# Side-chain changes in a nanobody directed at the DNA polymerase V autoproteolytic subunit

A binder at this site has to cover exposed hydrophobic side chains on β-strands while accommodating the charged and polar loops around them. Burying the first is generally favorable, but stripping water from the second is costly unless suitable partners replace it. The target is the autoproteolytic subunit of the error-prone translesion DNA polymerase V, and the binder is a nanobody.

Target sequence: MALTVIGRPLRPGLRLPLFLSRVAAGFPSPAEDHIEASLSLDELCVVHPAATFFLRVVGDSMTGLGIFDGDILVVDRSITPRAGMVVVAVVNGEFTCKQLAYEHGAPVLRAANKAYPDIRLRDGEDLEVFGVVTRCIHKLPGI

Starting nanobody: DVQLVESGGGLVQPGGSLRLSCAASESLFRIPLLAWYRQGPGEQRELVAVIVLNTYLEYADSVKGRFTISRDNAKNMVYLLMSNLRPEDTAVYYCNREKGEPWGQGTQVTVSS

Predicted starting complex, target first:
């Protein structure tokens, strides 16, 4: 899997209404009483703008977690990585996206696709995490 | 901890050029993001340029087209090539990893007529 930085947040976007969970009851209600808030996509997807980068995904090693080729990852460098989080790490001088785990106190980078091996660091090697993946923006088919 | 030591500052006339250097105590191959910051008299420190790996470059609007960030991983060096310098570029310049690492002493750039 290859990852390319394509940018980071520059300015707030448009604010749009957020409707509450009543939409599944059939007909959506446009009444103001059902609007919980107004949000921009930046507010929804970008918690720490100054620490955030957008990366393009190439490859399919994380499809089991809903991350597909061509997706855009929202990567936050201010979050302390913990087990279970999806991270962008540096391995052999290149970015890779994997799920962080620990075995016997040592970090392991796990693919979310059984066709790909886990990455285990050698004794004495430190894991260098670029950032934690907080969102994945997936373009649906036909768009 | 990675130690980053800045050098190459000096006094230069408007329109002149300087190349700042930043020497790293560890291999840059393991350090994905490096950046130059500057702080003018009485001002807050501001981001000047960012390099991620060798492929993504970003510049503050005030320096676009005049400054170039680069890195040489084999030499453990980061550079800032500054051209067409202006008095408002006068500042102490710092190299850092953007993760709140300790700041170095910086290197003073003074642009005066």
């Amino acid at each position: 899997m290859a990852l390319t930085v394509i940018g980071r947040p520059l300015r707030p976007g448009l604010r749009l209404p957020l409707f509450l969970s009543r939409v599944a009851a059939g007909f959506p209600s446009p009444a103001e009483d059902h609007i919980e808030a107004s949000l921009s996509l930046d507010e929804l997807c970008v918690v720490h703008p100054a620490a955030t980068f957008f990366l393009r995904v190439v490859g399919d090693s994380m499809t089991g977690l809903g991350i597909f080729d061509g997706d855009i990852l929202v990567v936050d460098r201010s979050i302390t990585p913990r087990a279970g989080m999806v991270v962008v790490a540096v391995v052999n001088g290149e970015f890779t996206c994997k799920q962080l785990a620990y075995e016997h106190g040592a970090p392991v980078l796990r693919a979310a696709n059984k066709a790909y091996p886990d990455i285990r660091l050698r004794d004495g090697e430190d894991l260098e995490v670029f950032g934690v993946v907080t969102r994945c923006i997936h373009k649906l088919p036909g768009i | 901890d990675v130690q980053l030591v800045e050098s190459g500052g000096g006094l230069v006339q408007p329109g002149g050029s300087l190349r700042l250097s930043c020497a790293a105590s560890e291999s840059l191959f393991r350090i994905p993001l490096l950046a130059w910051y500057r702080q003018g008299p009485g001002e807050q420190r501001e981001l000047v340029a960012v390099i991620v790996l060798n492929t993504y470059l970003e510049y503050a609007d005030s320096v676009k087209g005049r400054f170039t960030i680069s890195r040489d991983n084999a030499k453990n060096m980061v550079y800032l090539l500054m051209s067409n310098l202006r008095p408002e570029d006068t500042a102490v310049y710092y190299c850092n990893r953007e993760k709140g690492e300790p700041w170095g002493q910086g290197t003073q750039v003074t642009v005066s007529s």

All structures and binding effects described here come from computational prediction, with no laboratory measurement behind them. Numbering is sequential along each chain and follows no antibody scheme.

In the starting model, binder Pro32 and Leu33 in CDR1, with Val52, Leu53 and Tyr56 in CDR2, cover a surface that includes target Val5, Phe53, Val90, Phe95 and Phe130. Binder Glu58, Arg97 and Glu98 form salt bridges with target Arg8, Glu128 and Arg77, respectively. Each variant is made from the running best, initially this design, and compared with it.

## 1. L33N + Y56N

The pair L33N + Y56N is predicted to be severely damaging. In the starting design, binder Leu33 rests against target Phe53, Arg77 and Phe130, while binder Tyr56 covers target Val5, Gly7 and Phe53. With two small, polar asparagines, the nanobody has no reliable placement. Loss of hydrophobic cover around target Phe53 is a plausible cause, though neither change is tested alone.

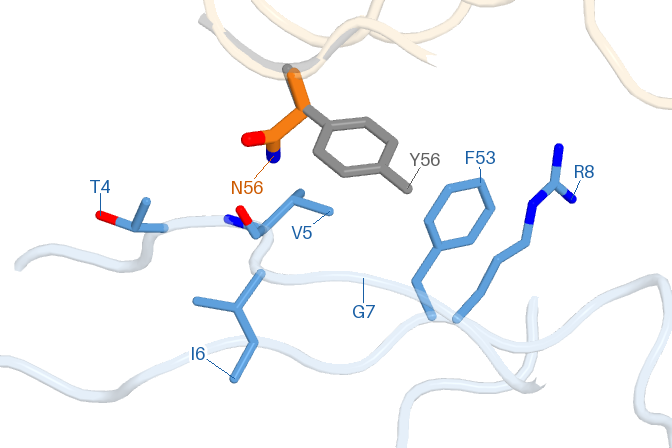
Y56N is overlaid on the earlier design's pose near target Val5, Gly7 and Phe53, with the old side chain gray, the new one orange and target residues blue. In every panel, a dashed line is a polar contact in that particular model; only those that persist from model to model count as bonds in the text.

## 2. L33E + R97L

Predicted affinity is much lower with L33E + R97L. Binder Leu33 again gives up its largely nonpolar setting, and Arg97 in CDR3 loses the charge that pairs it with target Glu128. No dependable binding geometry emerges. Placing a carboxylate beside aromatic rings and removing a salt bridge could both contribute.

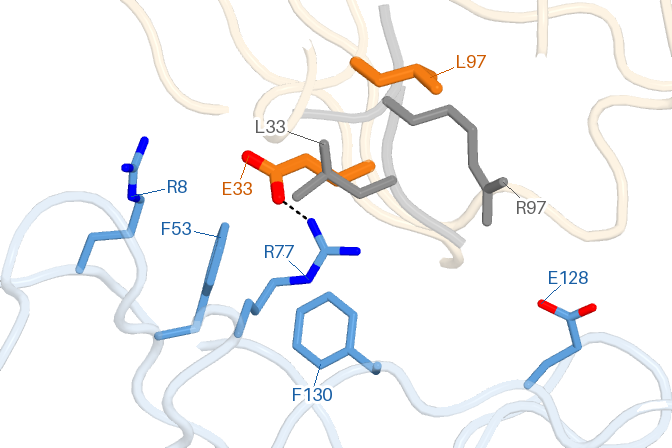
L33E + R97L is shown with target Phe53, Arg77, Glu128 and Phe130.

## 3. F29I

F29I is predicted to be neutral, and the starting design remains the running best. Binder Phe29 in CDR1 only grazes target Val90 and Gly93, and isoleucine settles against Gly93. The aromatic ring apparently adds little at this peripheral position.

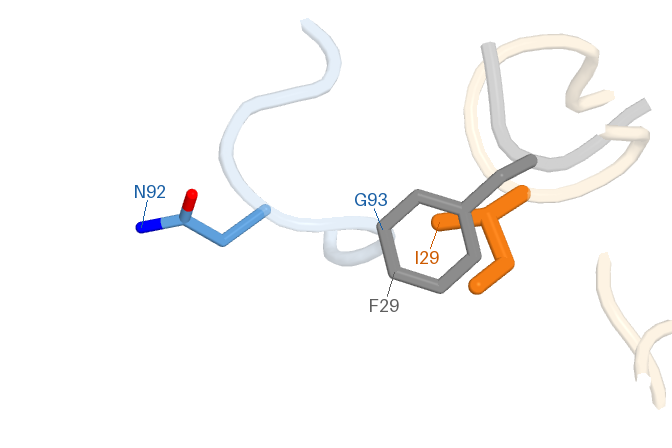
F29I appears beside target Asn92 and Gly93.

## 4. F29I + R30N + L33Y

Together, F29I + R30N + L33Y are predicted to be beneficial, and this variant becomes the running best. Binder Arg30 hydrogen-bonds to the backbone of target Asp126, whereas Asn30 lies against target Val90 and bonds to the backbone of Asn92 and Gly93. A short amide, able to both donate and accept hydrogen bonds, seems well matched to that loop.

Binder Ile29 contacts target Gly93. Binder Tyr33 keeps leucine's contacts with target Phe53 and Arg77 but not Phe130, and binder Pro32 loses touch with target Glu128. This comparison alone cannot apportion the gain among the three changes.

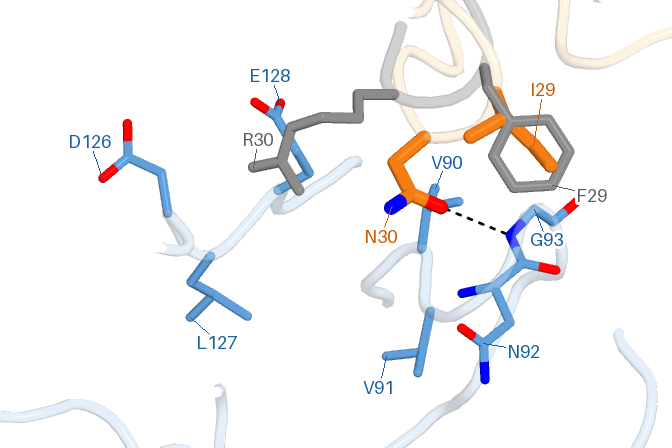
R30N and F29I are shown with target Val90, Asn92, Gly93 and Asp126.

## 5. N30R

Restoring arginine through N30R is predicted to be harmful. Binder Arg30 forms a salt bridge with target Glu128, in place of asparagine's contact with Val90 and its backbone hydrogen bonds to Asn92 and Gly93. This single change isolates a contribution from Asn30, and suggests that a close fit to the loop is worth more than an extra charge pair.

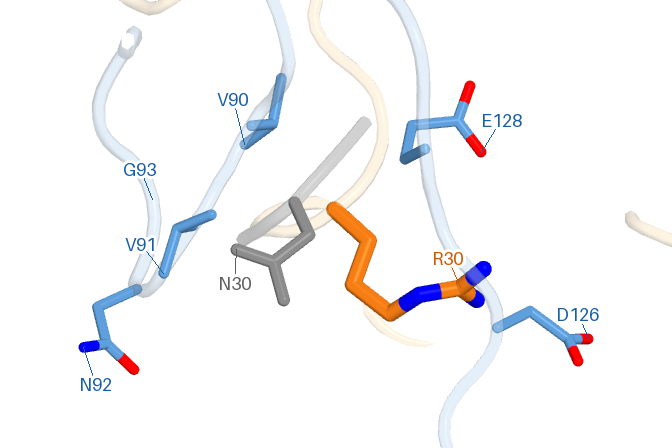
N30R is drawn among target Val90, Asn92, Gly93 and Glu128.

## 6. N30A + V52D + Y56P

The variant N30A + V52D + Y56P ranks far worse, and its position on the target is unresolved. Alanine lacks the hydrogen-bonding amide of binder Asn30. Aspartate puts a charge where binder Val52 meets target Phe53, Phe95 and Phe130. Proline removes the Tyr56 ring from target Val5, Arg8 and Phe53 and constrains the backbone. Any of these could account for the loss.

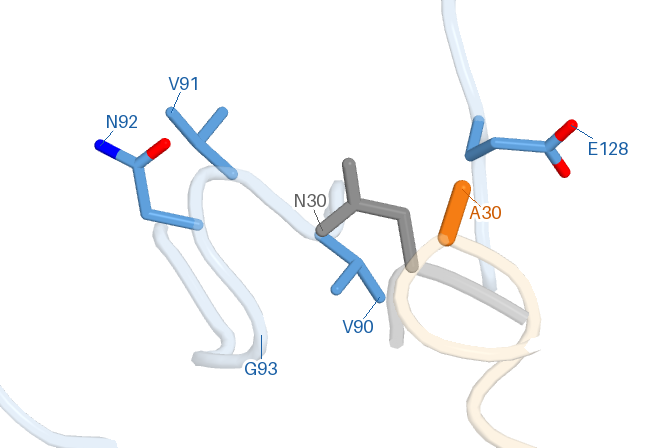
N30A is superimposed on the earlier design's pose near target Val90, Asn92 and Gly93.

## 7. N30W + R97F

Introducing N30W + R97F is predicted to be strongly deleterious. A bulky indole replaces the binder amide at target Asn92 and Gly93, and phenylalanine cannot reproduce the salt bridge from binder Arg97 to target Glu128. The model finds no convincing complex, so crowding and lost polar pairing remain inferences.

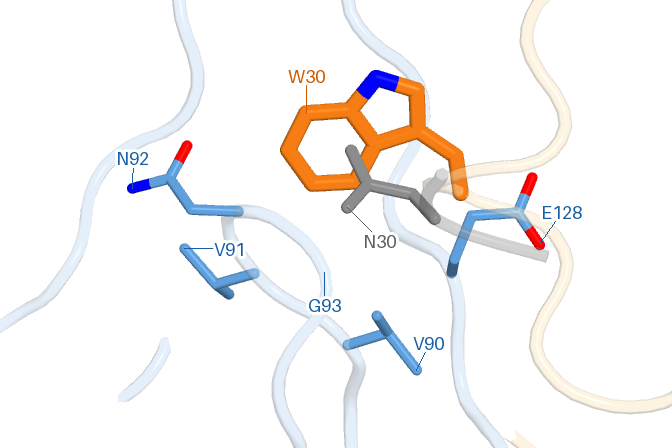
N30W is laid onto the earlier design's pose beside target Val90, Asn92, Gly93 and Glu128.

## 8. P32Q + L53K + Y56I

With P32Q + L53K + Y56I, predicted affinity is far lower. In the running best, binder Pro32 touches target Val90, Phe95 and Phe130, and binder Leu53 also leans on Phe95. Glutamine and lysine would bring polar groups to this nonpolar patch, while isoleucine removes the binder's aromatic ring beside target Phe53. The variant's placement is too uncertain to show new contacts.

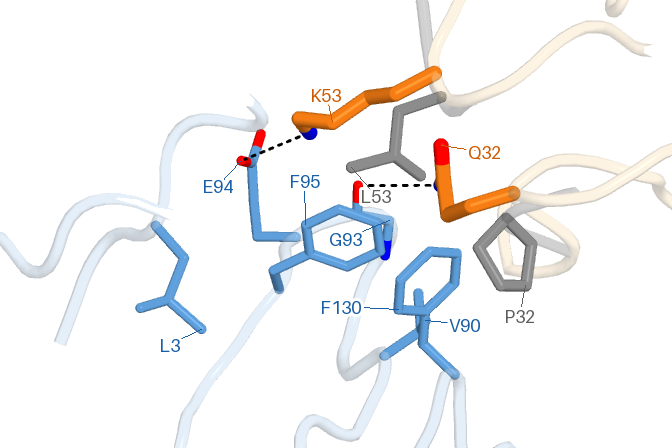
P32Q and L53K appear with target Val90, Glu94, Phe95 and Phe130.

## 9. Y56K + E58W

The combination Y56K + E58W is predicted to be tolerated, ranking about level with the running best, and is not carried forward. Before the changes, binder Tyr56 contacts target Val5, Arg8 and Phe53, and binder Glu58 pairs with Arg8. Afterwards the nanobody sits differently, with its Lys56 forming a salt bridge to target Glu128 and its Trp58 resting on target Asn92 and Gly93. The result therefore says little about whether these residues would suit the original arrangement.

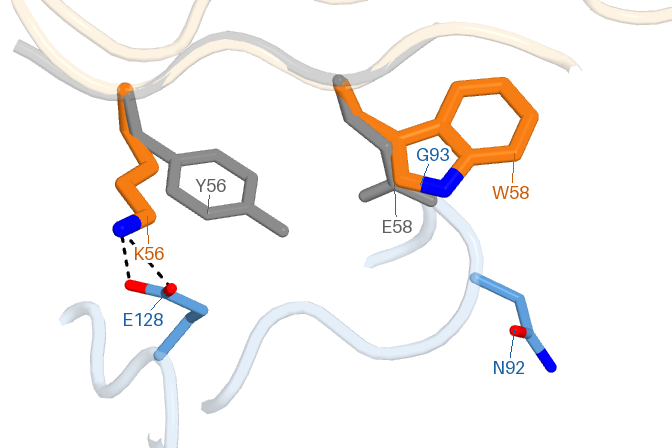
Y56K + E58W is shown near target Asn92, Gly93 and Glu128, with the old binder laid onto the new pose.

## 10. E98R

On its own, E98R is predicted to be highly damaging. Binder Glu98 in CDR3 forms a salt bridge with target Arg77, and reversing its charge leaves no well-defined complex. The likely reason is that attraction gives way to repulsion between two arginines, perhaps compounded by the longer side chain.

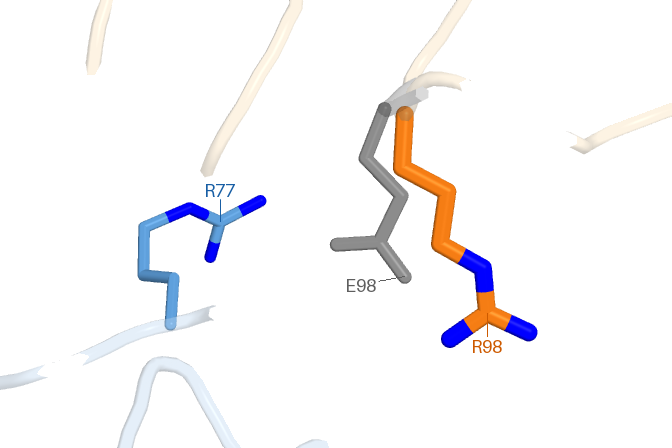
E98R is overlaid on the earlier design's pose next to target Arg77.

## 11. N30T + P32I + Y33R

Changing CDR1 by N30T + P32I + Y33R gives a variant that ranks much worse and cannot be placed with confidence. Threonine may not reach the target backbone as Asn30 does, and branched isoleucine may fit poorly where Pro32 meets target Val90, Phe95 and Phe130. Arginine would also put a positive charge where binder Tyr33 lies against target Phe53 and Arg77. These effects cannot be separated.

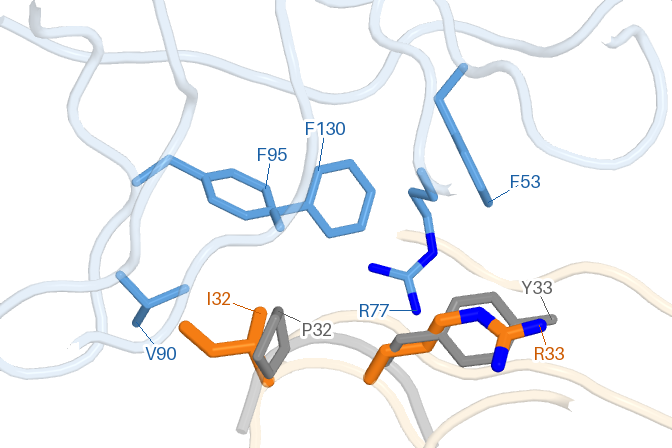
P32I and Y33R are superimposed on the earlier design's pose with target Phe53, Arg77, Val90, Phe95 and Phe130.

## 12. N30H + Y33W + R97M

The set N30H + Y33W + R97M is predicted to be very harmful. Histidine alters the binder's hydrogen-bonding geometry at target Asn92 and Gly93, tryptophan needs more room against target Phe53 and Arg77, and methionine offers no charge to target Glu128. Without a trustworthy model of the complex, it is unclear which matters most.

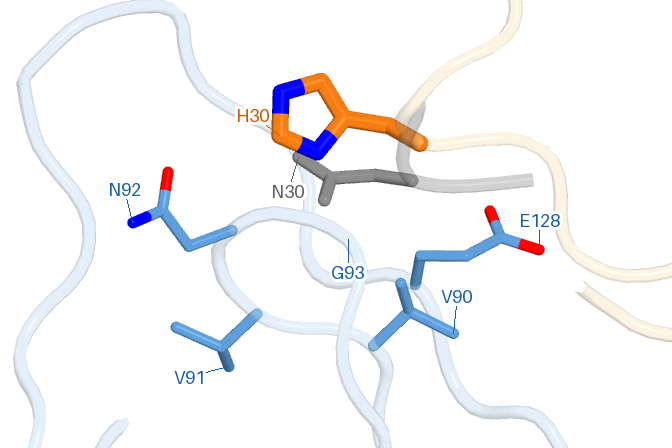
N30H is drawn with target Val90, Asn92 and Gly93.

## 13. I29F + N30R + K99E

Predicted affinity is lower for I29F + N30R + K99E. Binder residue 29 touches target Gly93 in either form, and neither lysine nor glutamate at binder position 99 holds a consistent target contact. Binder Arg30 exchanges asparagine's contacts for a hydrogen bond to the backbone of target Asp126, while binder Pro32 regains target Glu128. Since N30R alone also ranks worse, it is the most likely cause.

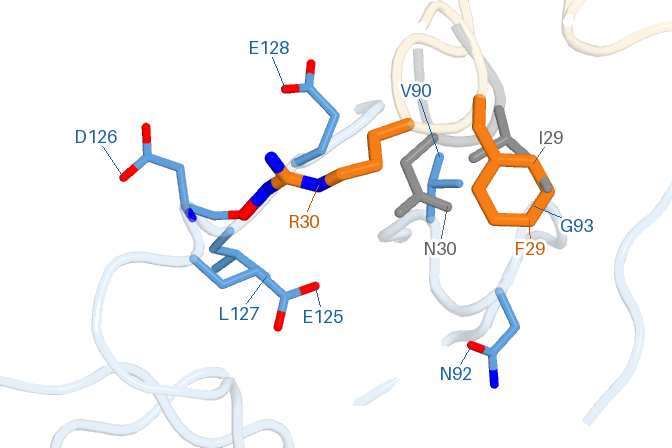
N30R and I29F appear with target Val90, Asn92, Gly93 and Asp126.

## 14. N30M + L53P

N30M + L53P is predicted to be strongly deleterious, with no settled binding mode. Methionine cannot supply the side-chain hydrogen bonds that binder Asn30 makes to the target loop. Proline removes the leucine that touches target Phe95 and may also distort CDR2. Either change could be responsible.

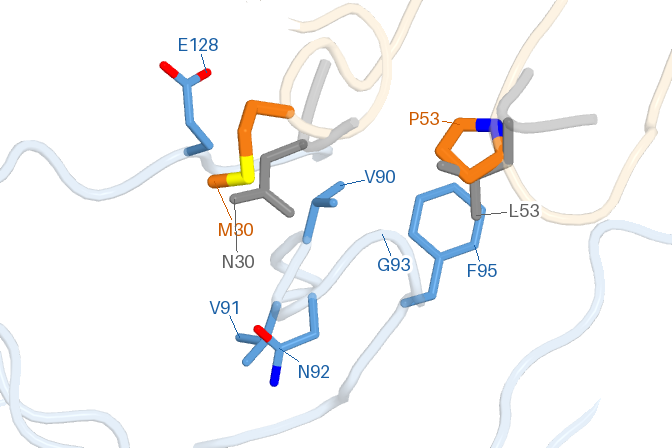
N30M + L53P is shown beside target Val90, Asn92, Gly93 and Phe95.

## 15. N30F

The single change N30F ranks far worse. Replacing the binder amide at target Val90, Asn92 and Gly93 is enough to leave the complex unresolved. Phenylalanine is rigid, bulky and unable to make the same hydrogen bonds. Arginine may be less costly here because it is flexible and finds other polar partners.

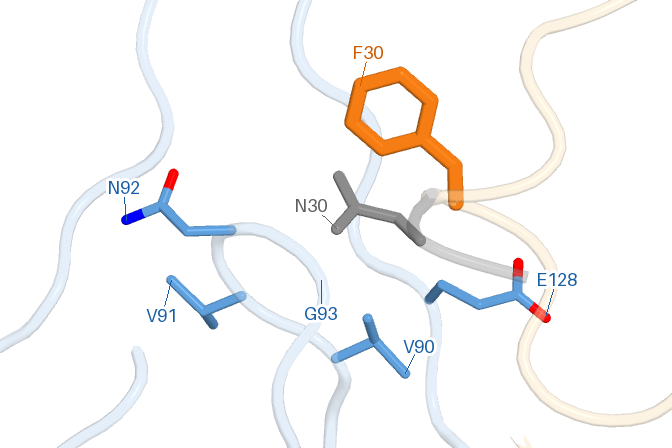
N30F is drawn near target Val90, Asn92 and Gly93.

## 16. L53M

The single change L53M is predicted to be advantageous and joins the running best. Binder Leu53 contacts only target Phe95, whereas methionine reaches Val90 and Glu94 as well. Its longer, unbranched side chain probably follows the strand surface more closely while keeping the contact nonpolar.

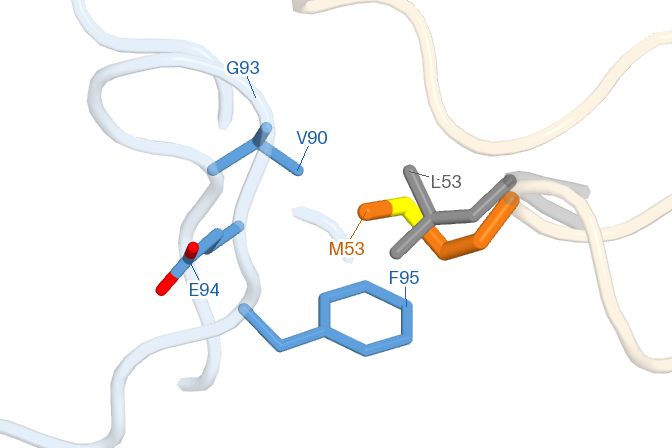
L53M appears with target Val90, Glu94 and Phe95.

## 17. P32G + E98D

Predicted affinity is higher with P32G + E98D, and both changes are carried forward. In the preceding model, binder Pro32 lies against target Val90, Phe95, Glu128 and Phe130, while glycine only brushes Val90 and Phe130. Binder Asp98 preserves the salt bridge to target Arg77. Elsewhere, binder Asn30 gains contact with target Glu128, binder Lys99 gains a hydrogen bond to the backbone of target Val129, and binder Tyr56 loses target Gly7.

The reduced contact at position 32 does not explain the gain. A more flexible CDR1 or a shorter acid may let neighboring residues settle better, but neither change is isolated.

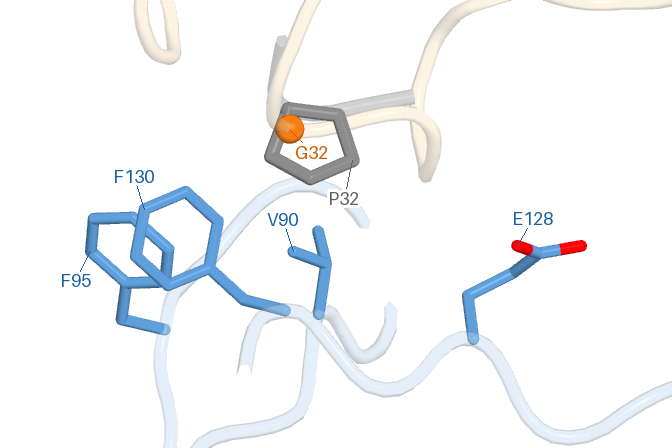
P32G is shown with target Val90, Phe95, Glu128 and Phe130.

## 18. V52L + Y56R

The pair V52L + Y56R is predicted to be severely harmful and is not retained. Binder Val52 nestles among target Val5, Phe53, Phe95 and Phe130, where leucine may be too large. Arginine replaces the binder ring that covers target Val5 and Phe53 with a charged chain. No credible complex is available to check either explanation.

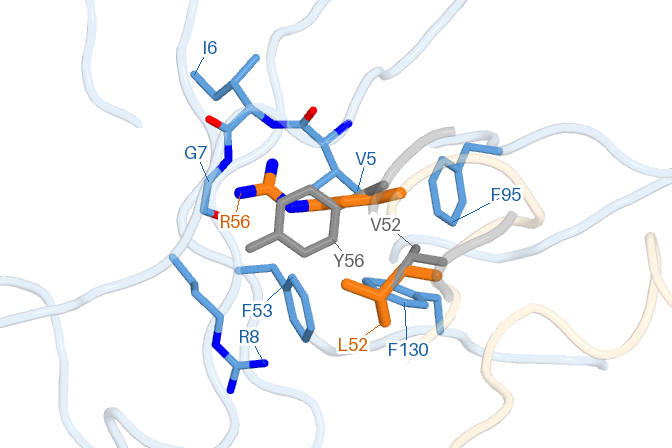
V52L + Y56R is overlaid on the earlier design's pose near target Val5, Phe53, Phe95 and Phe130.

## The final design and what the target favors

The best design overall is variant 17, which carries F29I + R30N + P32G + L33Y + L53M + E98D. Its predicted affinity is much higher than that of the starting nanobody, although confidence in the modelled interface is only moderate.

Final nanobody: DVQLVESGGGLVQPGGSLRLSCAASESLINIGYLAWYRQGPGEQRELVAVIVMNTYLEYADSVKGRFTISRDNAKNMVYLLMSNLRPEDTAVYYCNRDKGEPWGQGTQVTVSS

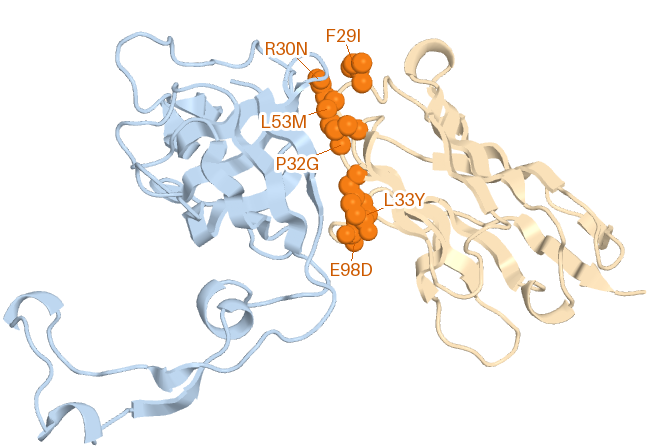
The whole final complex is shown with the target pale blue, the binder pale orange and the side chains that differ from the start as orange spheres.

The predictions favor uncharged, largely hydrophobic cover for the target's strands. Binder Tyr33, Val52 and Tyr56 surround target Phe53, and a flexible Met53 spans target Val90, Glu94 and Phe95. Of these, only methionine is supported by a single change. At binder position 30, they favor a compact asparagine that hydrogen-bonds to the backbone of target Asn92 and Gly93. Position 29 accepts isoleucine or phenylalanine, and glycine at 32 is favored in combination with Asp98.

Around this center, the models favor complementary charges, most clearly an acid at binder position 98 facing target Arg77. The final design also keeps binder Arg97 against target Glu128 and binder Glu58 against target Arg8, while its Lys99 bonds to the backbone of target Val129 and Phe130 despite lying near the like charge of Arg77. The predictions argue directly against phenylalanine or arginine at position 30 and arginine at 98. More tentatively, because the evidence comes from combined changes, they argue against removing the charge of Arg97 or placing charged or small polar side chains over the aromatic patch.